The target was ribosomal-protein-alanine N-acetyltransferase from an unclassified Nitrospirota bacterium.

Target sequence: MGKATGITIDFMKKEDLDQVMAIEQSSFSMPWSRNLFLSEFRSPSVSRLLVALVPDAPVRTIAGYLVFWLVAGEMHILNLATATGSRRLGIARRLVLAGLRHGYAKDARRAFLEVRVSNDPARKLYSSLGFTGTAVRRDYYDDPLEDAVLMTLEEGAFKSLVASLQEH

Starting minibinder: MKELTLEELLDAVRFLAKNPSGYSDIIEQIKEYLADGDFSDEESEKDEELAEALLEIAKARLEAAQ

Computed backbone of the complex, before any changes:
């Protein structure tokens, strides 16, 4: 967990989508469309979109983003990516922590996500935050066909994690 | 006659976020869930809240997909 870069977390703006789409297309074999991102802006009662910003850049520069839903006491992480040049800076971890802190303040008490069973970096990140694998969803992903692991952050672990963040 | 549980509807909306076809069918199933449900206690009110949120999301995504 590094503070050397001074990365800040902000809410995504529609103006960010050109940079977000560039990261999305370089990060995933089945990237979200621009219109799918725009649909999240149309559901503000449920959807949250965060960006990580490089400080002191001459223009607003996106290092990564997180999309999640908050509903019925639950947080559902849908999309997380970081720019290739920023992967060693802990950007993904900082985005997820910011999302979890925000969600907890909005009364979320459990968090959920799916990842490809082969996505070891993502599974390792979420496990380090207290998520555990709670189910396997067979043939959940296409291109290639692959199972998903459902990972869950249970209420006790969620509360403990957020409490640790309040100490800095 | 396929009656999806709320959990199955949630999974369907999350899955279709990556594959946007099928939202019109899911929208109708969520509407049926809301129409047929009894949401008179606190636990069932959360189920109604979740289903209404899924309906909002599915409609926004169908519109974005054309």

All structures and outcomes here are computed predictions, not laboratory measurements.

The first variant combined four binder mutations: Leu10 to Thr, Arg14 to Tyr, Phe15 to Asp and Lys18 to Val. Leu10 and Arg14 had rested on target Trp69, Arg14 also forming a salt bridge with target Glu114, while Phe15 lay against target Tyr140 and Lys18 grazed the surface. Incorporating these mutations was predicted to reduce affinity sharply. No reliable bound arrangement emerged, plausibly because hydrophobic contacts and a charge pair were disrupted together, although no single mutation could be blamed. The starting design remained the parent sequence, the best so far.

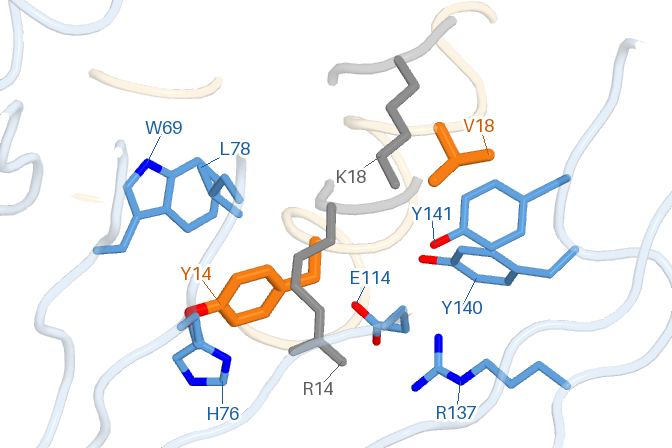
Arg14 to Tyr and Lys18 to Val near target Trp69, Glu114 and Tyr141, with old side chains gray, new ones orange and target residues blue. These views use one predicted model apiece and draw its polar contacts as dashes; the description keeps to bonds found in a majority of the models.

Ala64 to Asp altered a helix 3 residue that nestled against target Asn35 and Ser39, with a backbone hydrogen bond to Asn35. The mutation made predicted binding weaker and was dropped. The binder could not be placed confidently, suggesting that a larger, charged group suited this close approach poorly.

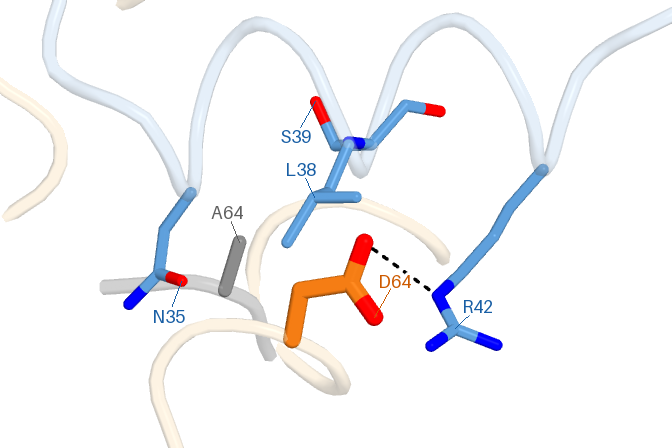
Ala64 to Asp beside target Asn35, Ser39 and Arg42.

The next variant carried Leu10 to Asp, Lys18 to Leu, Glu56 to Asp and Arg61 to Lys. Leu10 had touched target Trp69, Lys18 had skimmed target Met30, Glu56 had hydrogen-bonded to target Ser45, and Arg61 had paired with target Glu40. Following these mutations, the binder was expected to bind far more weakly, and none was kept. Its placement became uncertain. A carboxylate against tryptophan and shorter polar side chains may each have contributed.

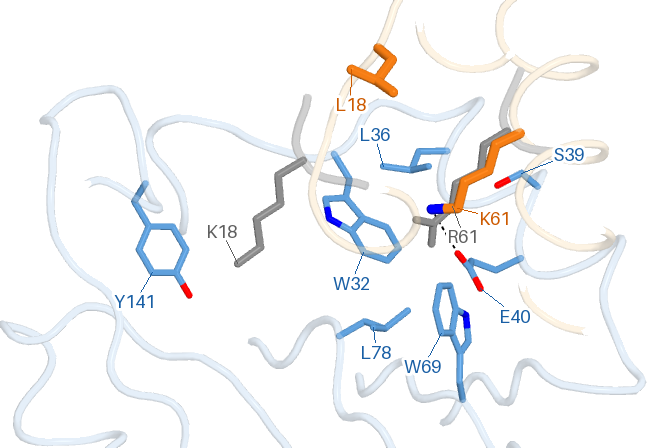
Arg61 to Lys and Lys18 to Leu near target Trp32, Leu36 and Glu40.

Val13 to Gln replaced a helix 1 side chain lying against target Trp69. This variant's computed engagement with the target faded greatly, so valine stayed. No dependable complex was found, perhaps because a longer, polar amide made a poor partner for the indole ring.

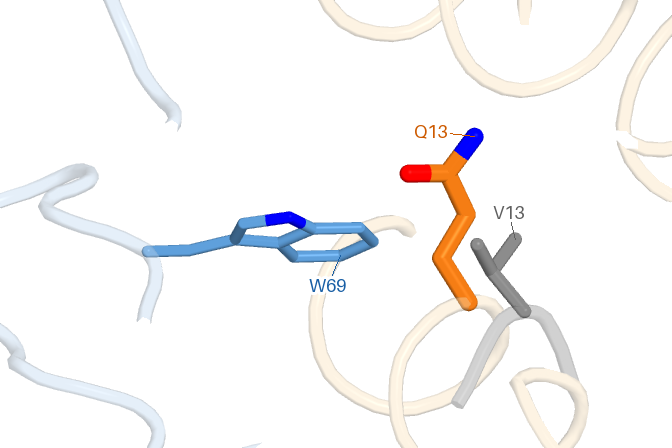
Val13 to Gln beside target Trp69.

Leu54 to Asn changed a residue that met target Trp69 from helix 3. Incorporating it was predicted to lower affinity greatly, and leucine was retained. The bound geometry was unresolved; the shorter, polar asparagine probably could not supply leucine's hydrophobic bulk.

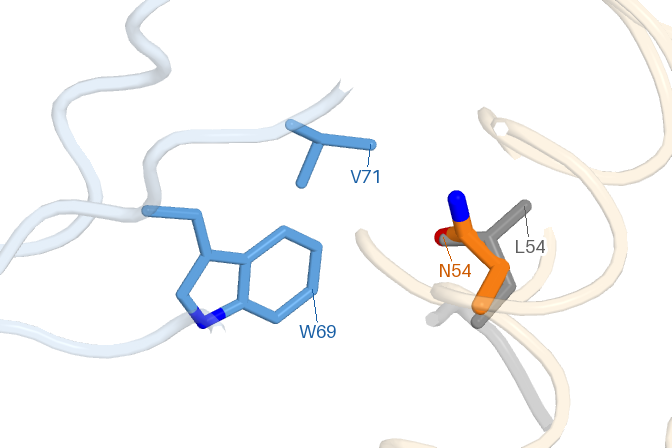
Leu54 to Asn near target Trp69 and Val71.

Leu50 to Trp enlarged a side chain resting on target Val71. The mutation made modelled binding stronger and entered the parent sequence. Trp50 kept that contact and reached target His76, so its broad ring likely helped by covering more surface. Elsewhere, binder Ala60 met target Arg42, binder Asp11 escaped the like charge of target Glu114, and binder Arg14 left target Leu78.

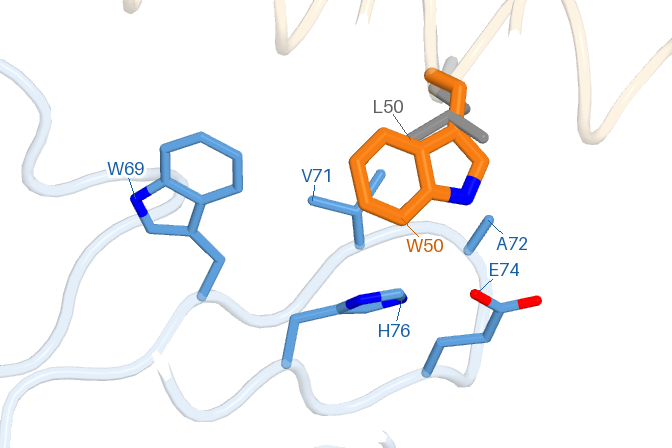
Leu50 to Trp among target Trp69, Val71, Glu74 and His76.

Arg14 to Lys exchanged the positive residue that lay on target Trp69 and paired with target Glu114. Following this mutation, the binder was predicted to bind more strongly, and it was carried forward. Lys14 preserved both interactions, touched target Leu78 and hydrogen-bonded to target His76, although binder Ala60 lost its contact. The compact ammonium group apparently fitted better than arginine's wide guanidinium.

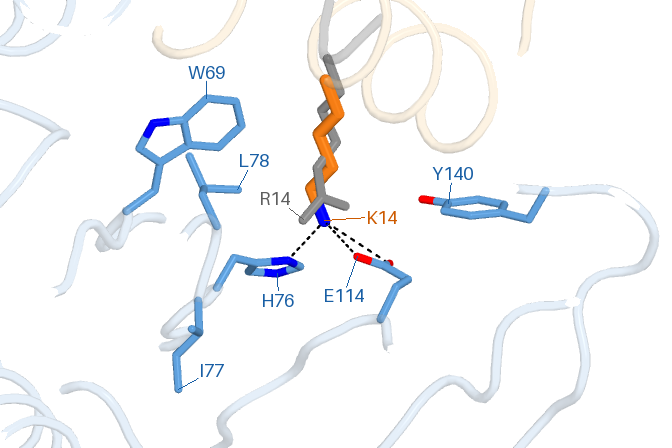
Arg14 to Lys among target Trp69, His76, Leu78 and Glu114.

Glu63 to Met removed a charge that only brushed target Arg42. The variant's predicted engagement remained about steady, leaving the parent sequence unchanged. Methionine made equally marginal contact, suggesting that this position contributed little.

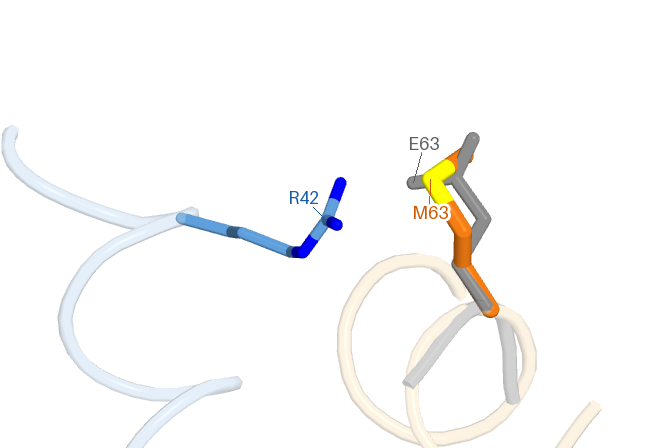
Glu63 to Met beside target Arg42.

Lys14 to Val replaced the side chain contacting target Trp69, His76, Leu78 and Glu114. Incorporating it was expected to cut affinity severely, so lysine stayed. Valine touched Trp69 and His76 but offered no salt bridge or side-chain hydrogen bond. The binder shifted, bringing its Glu7 near the like-charged target Glu74 and separating its Asp11 from target Arg137. Lysine's reach and charge probably helped hold helix 1 in place.

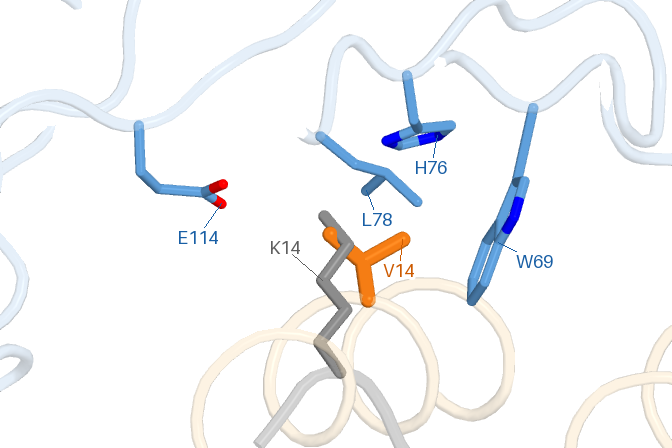
Lys14 to Val among target Trp69, His76, Leu78 and Glu114.

Leu54 to Val shortened a residue that by now only grazed target Trp69. The mutation made computed binding much weaker and was discarded. Val54 had no consistent target partner, and binder Ala17 and Lys18 lost their packing against target Leu36 and Met30, respectively. Together with the asparagine result, this suggested that leucine's size and shape supported the arrangement of the binder's helices.

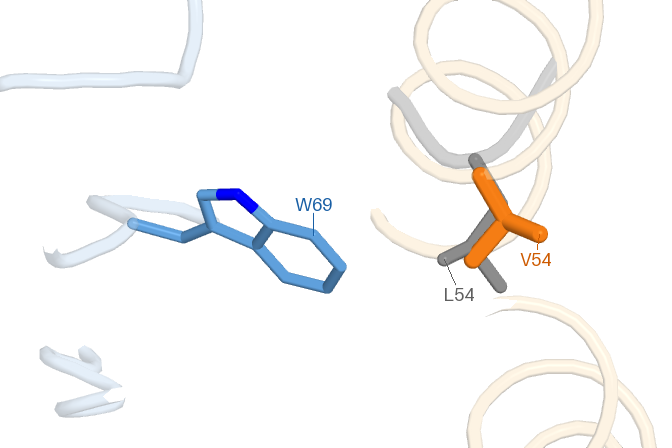
Leu54 to Val near target Trp69.

Lys18 to Met changed a residue that leaned on target Met30 and hydrogen-bonded to its backbone. Afterward, the binder was predicted to bind more strongly, and Met18 joined the parent sequence. It kept the packing without the hydrogen bond. A neutral, flexible chain may have cost less to shield from water beside this nonpolar loop.

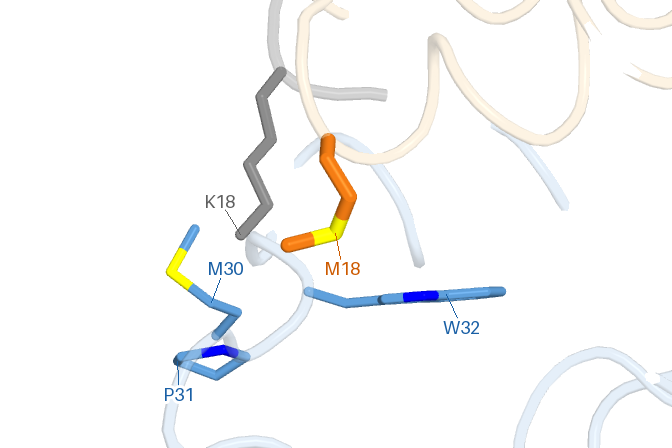
Lys18 to Met beside target Met30, Pro31 and Trp32.

Trp50 to Met removed a ring spanning target Val71, Glu74 and His76. This variant's modelled engagement held roughly steady, and tryptophan was retained. Met50 touched target Val71 and Ala72, while binder Leu10 gained target His76 and binder Ala53 gained target Val46. These contacts may have offset those lost with the ring.

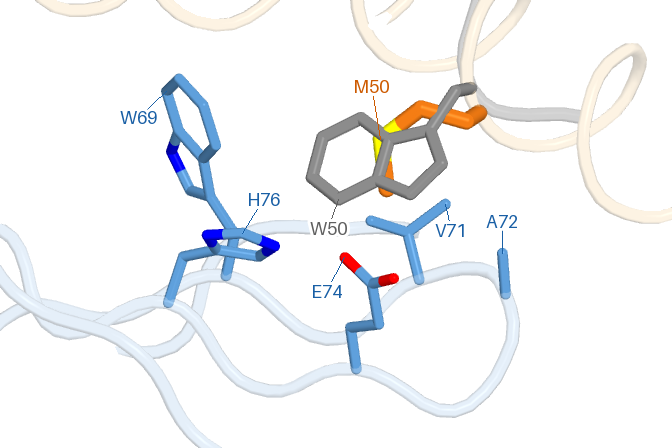
Trp50 to Met among target Val71, Ala72, Glu74 and His76.

Ala53 to Gly deleted a methyl group seated on target Val71. Incorporating it was predicted to reduce affinity substantially, so alanine stayed. Glycine scarcely reached target Val46, and binder Lys46 and Glu49 both lost hold of target Ala72. Missing packing and glycine's tendency to loosen helices were both plausible causes.

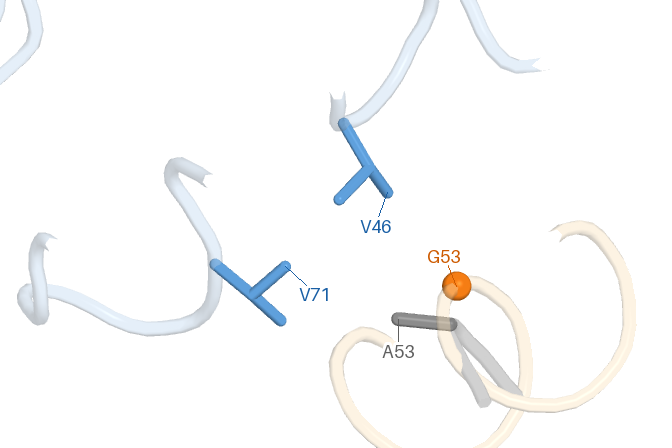
Ala53 to Gly near target Val46 and Val71.

Asp11 to Thr replaced a salt-bridge partner of target Arg137. The mutation made little difference to predicted binding and was not adopted. Thr11 instead lay against target Tyr140, perhaps an even trade for the charge pair.

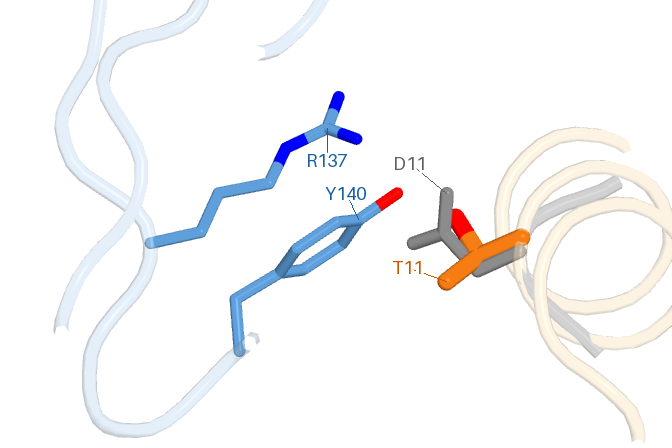
Asp11 to Thr beside target Arg137 and Tyr140.

Another variant combined Glu7 to Arg, Asp11 to Thr, Leu16 to Tyr and Lys46 to Arg. Glu7 and Asp11 had both paired with target Arg137, Leu16 had lacked a regular target contact, and Lys46 had touched target Ala72. Following these mutations, the binder was expected to bind more strongly, and all four entered the parent sequence. Arg7 formed a salt bridge with target Glu74, while Thr11 rested against and hydrogen-bonded to target Arg137. Tyr16 made no lasting target contact, Arg46 stayed on Ala72, and binder Met18 spread onto target Pro31 and Trp32. The new charge pair may have helped, but no individual mutation could be credited.

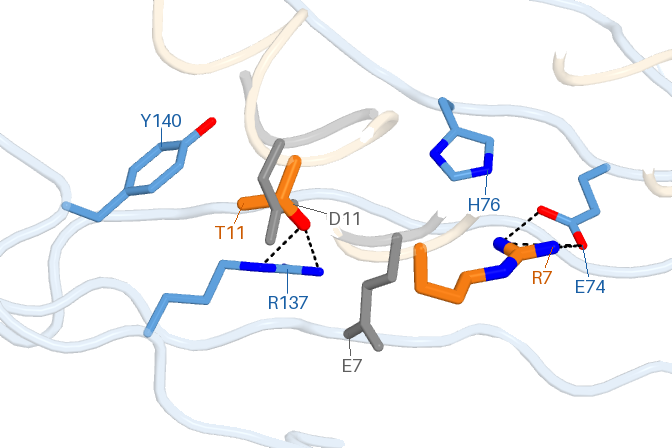
Asp11 to Thr and Glu7 to Arg near target Glu74, Arg137 and Tyr140.

Glu49 to Gln neutralized a residue that touched target Ala72 and hydrogen-bonded to its backbone. The variant's predicted engagement faded, and glutamate was kept. Gln49 retained the contact but lost the hydrogen bond, probably because an amide is a weaker acceptor than a carboxylate. Binder Lys14 and Ala17 also lost some packing.

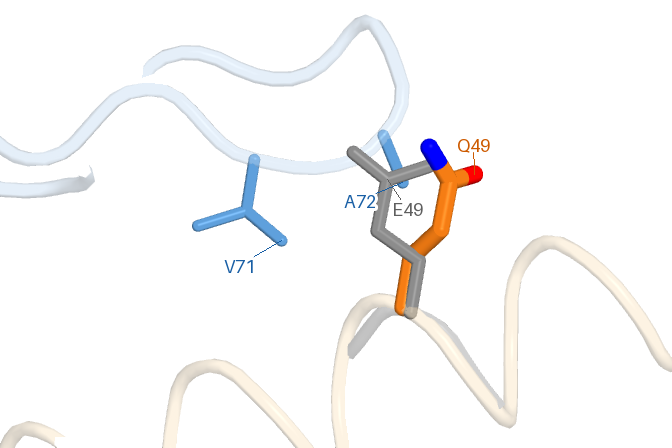
Glu49 to Gln beside target Val71 and Ala72.

The best design therefore carried Arg7, Thr11, Lys14, Tyr16, Met18, Arg46 and Trp50. It was predicted to bind far better than the starting design, through a confidently modelled interface.

Final sequence: MKELTLRELLTAVKFYAMNPSGYSDIIEQIKEYLADGDFSDEESERDEEWAEALLEIAKARLEAAQ

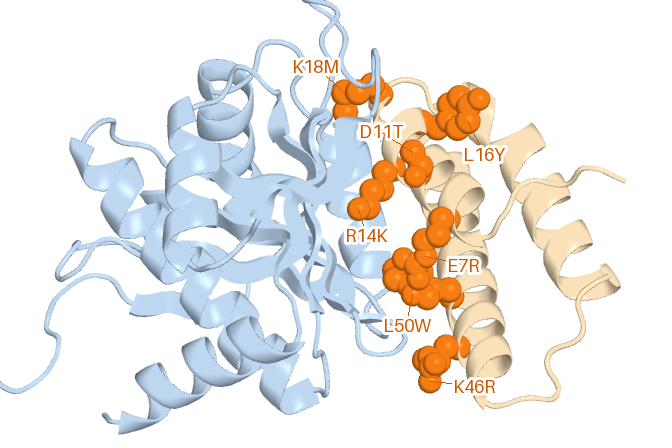
The final complex, with the target pale blue, the binder pale orange and side chains differing from the start as orange spheres.

Overall, the predictions favored two binder helices laying hydrophobic side chains over target Trp69 and Val71, using Leu10, Ala53, Ile57 and either tryptophan or methionine at position 50, with likely support from Val13 and Leu54. Position 14 preferred lysine, whose long chain and positive tip reached target His76 and Glu114. Position 18 preferred methionine to lysine beside target Met30, and position 49 preferred a carboxylate for the backbone of target Ala72. Around these, the best design placed Arg7 and Arg61 against target Glu74 and Glu40, Phe15 against target Tyr140, and Glu56 against target Ser45, though none of these four was tested alone.

The predictions disfavored polar amides at binder positions 13 and 54, valine at 14 or 54, glycine at 53, and aspartate in place of the small alanine at 64.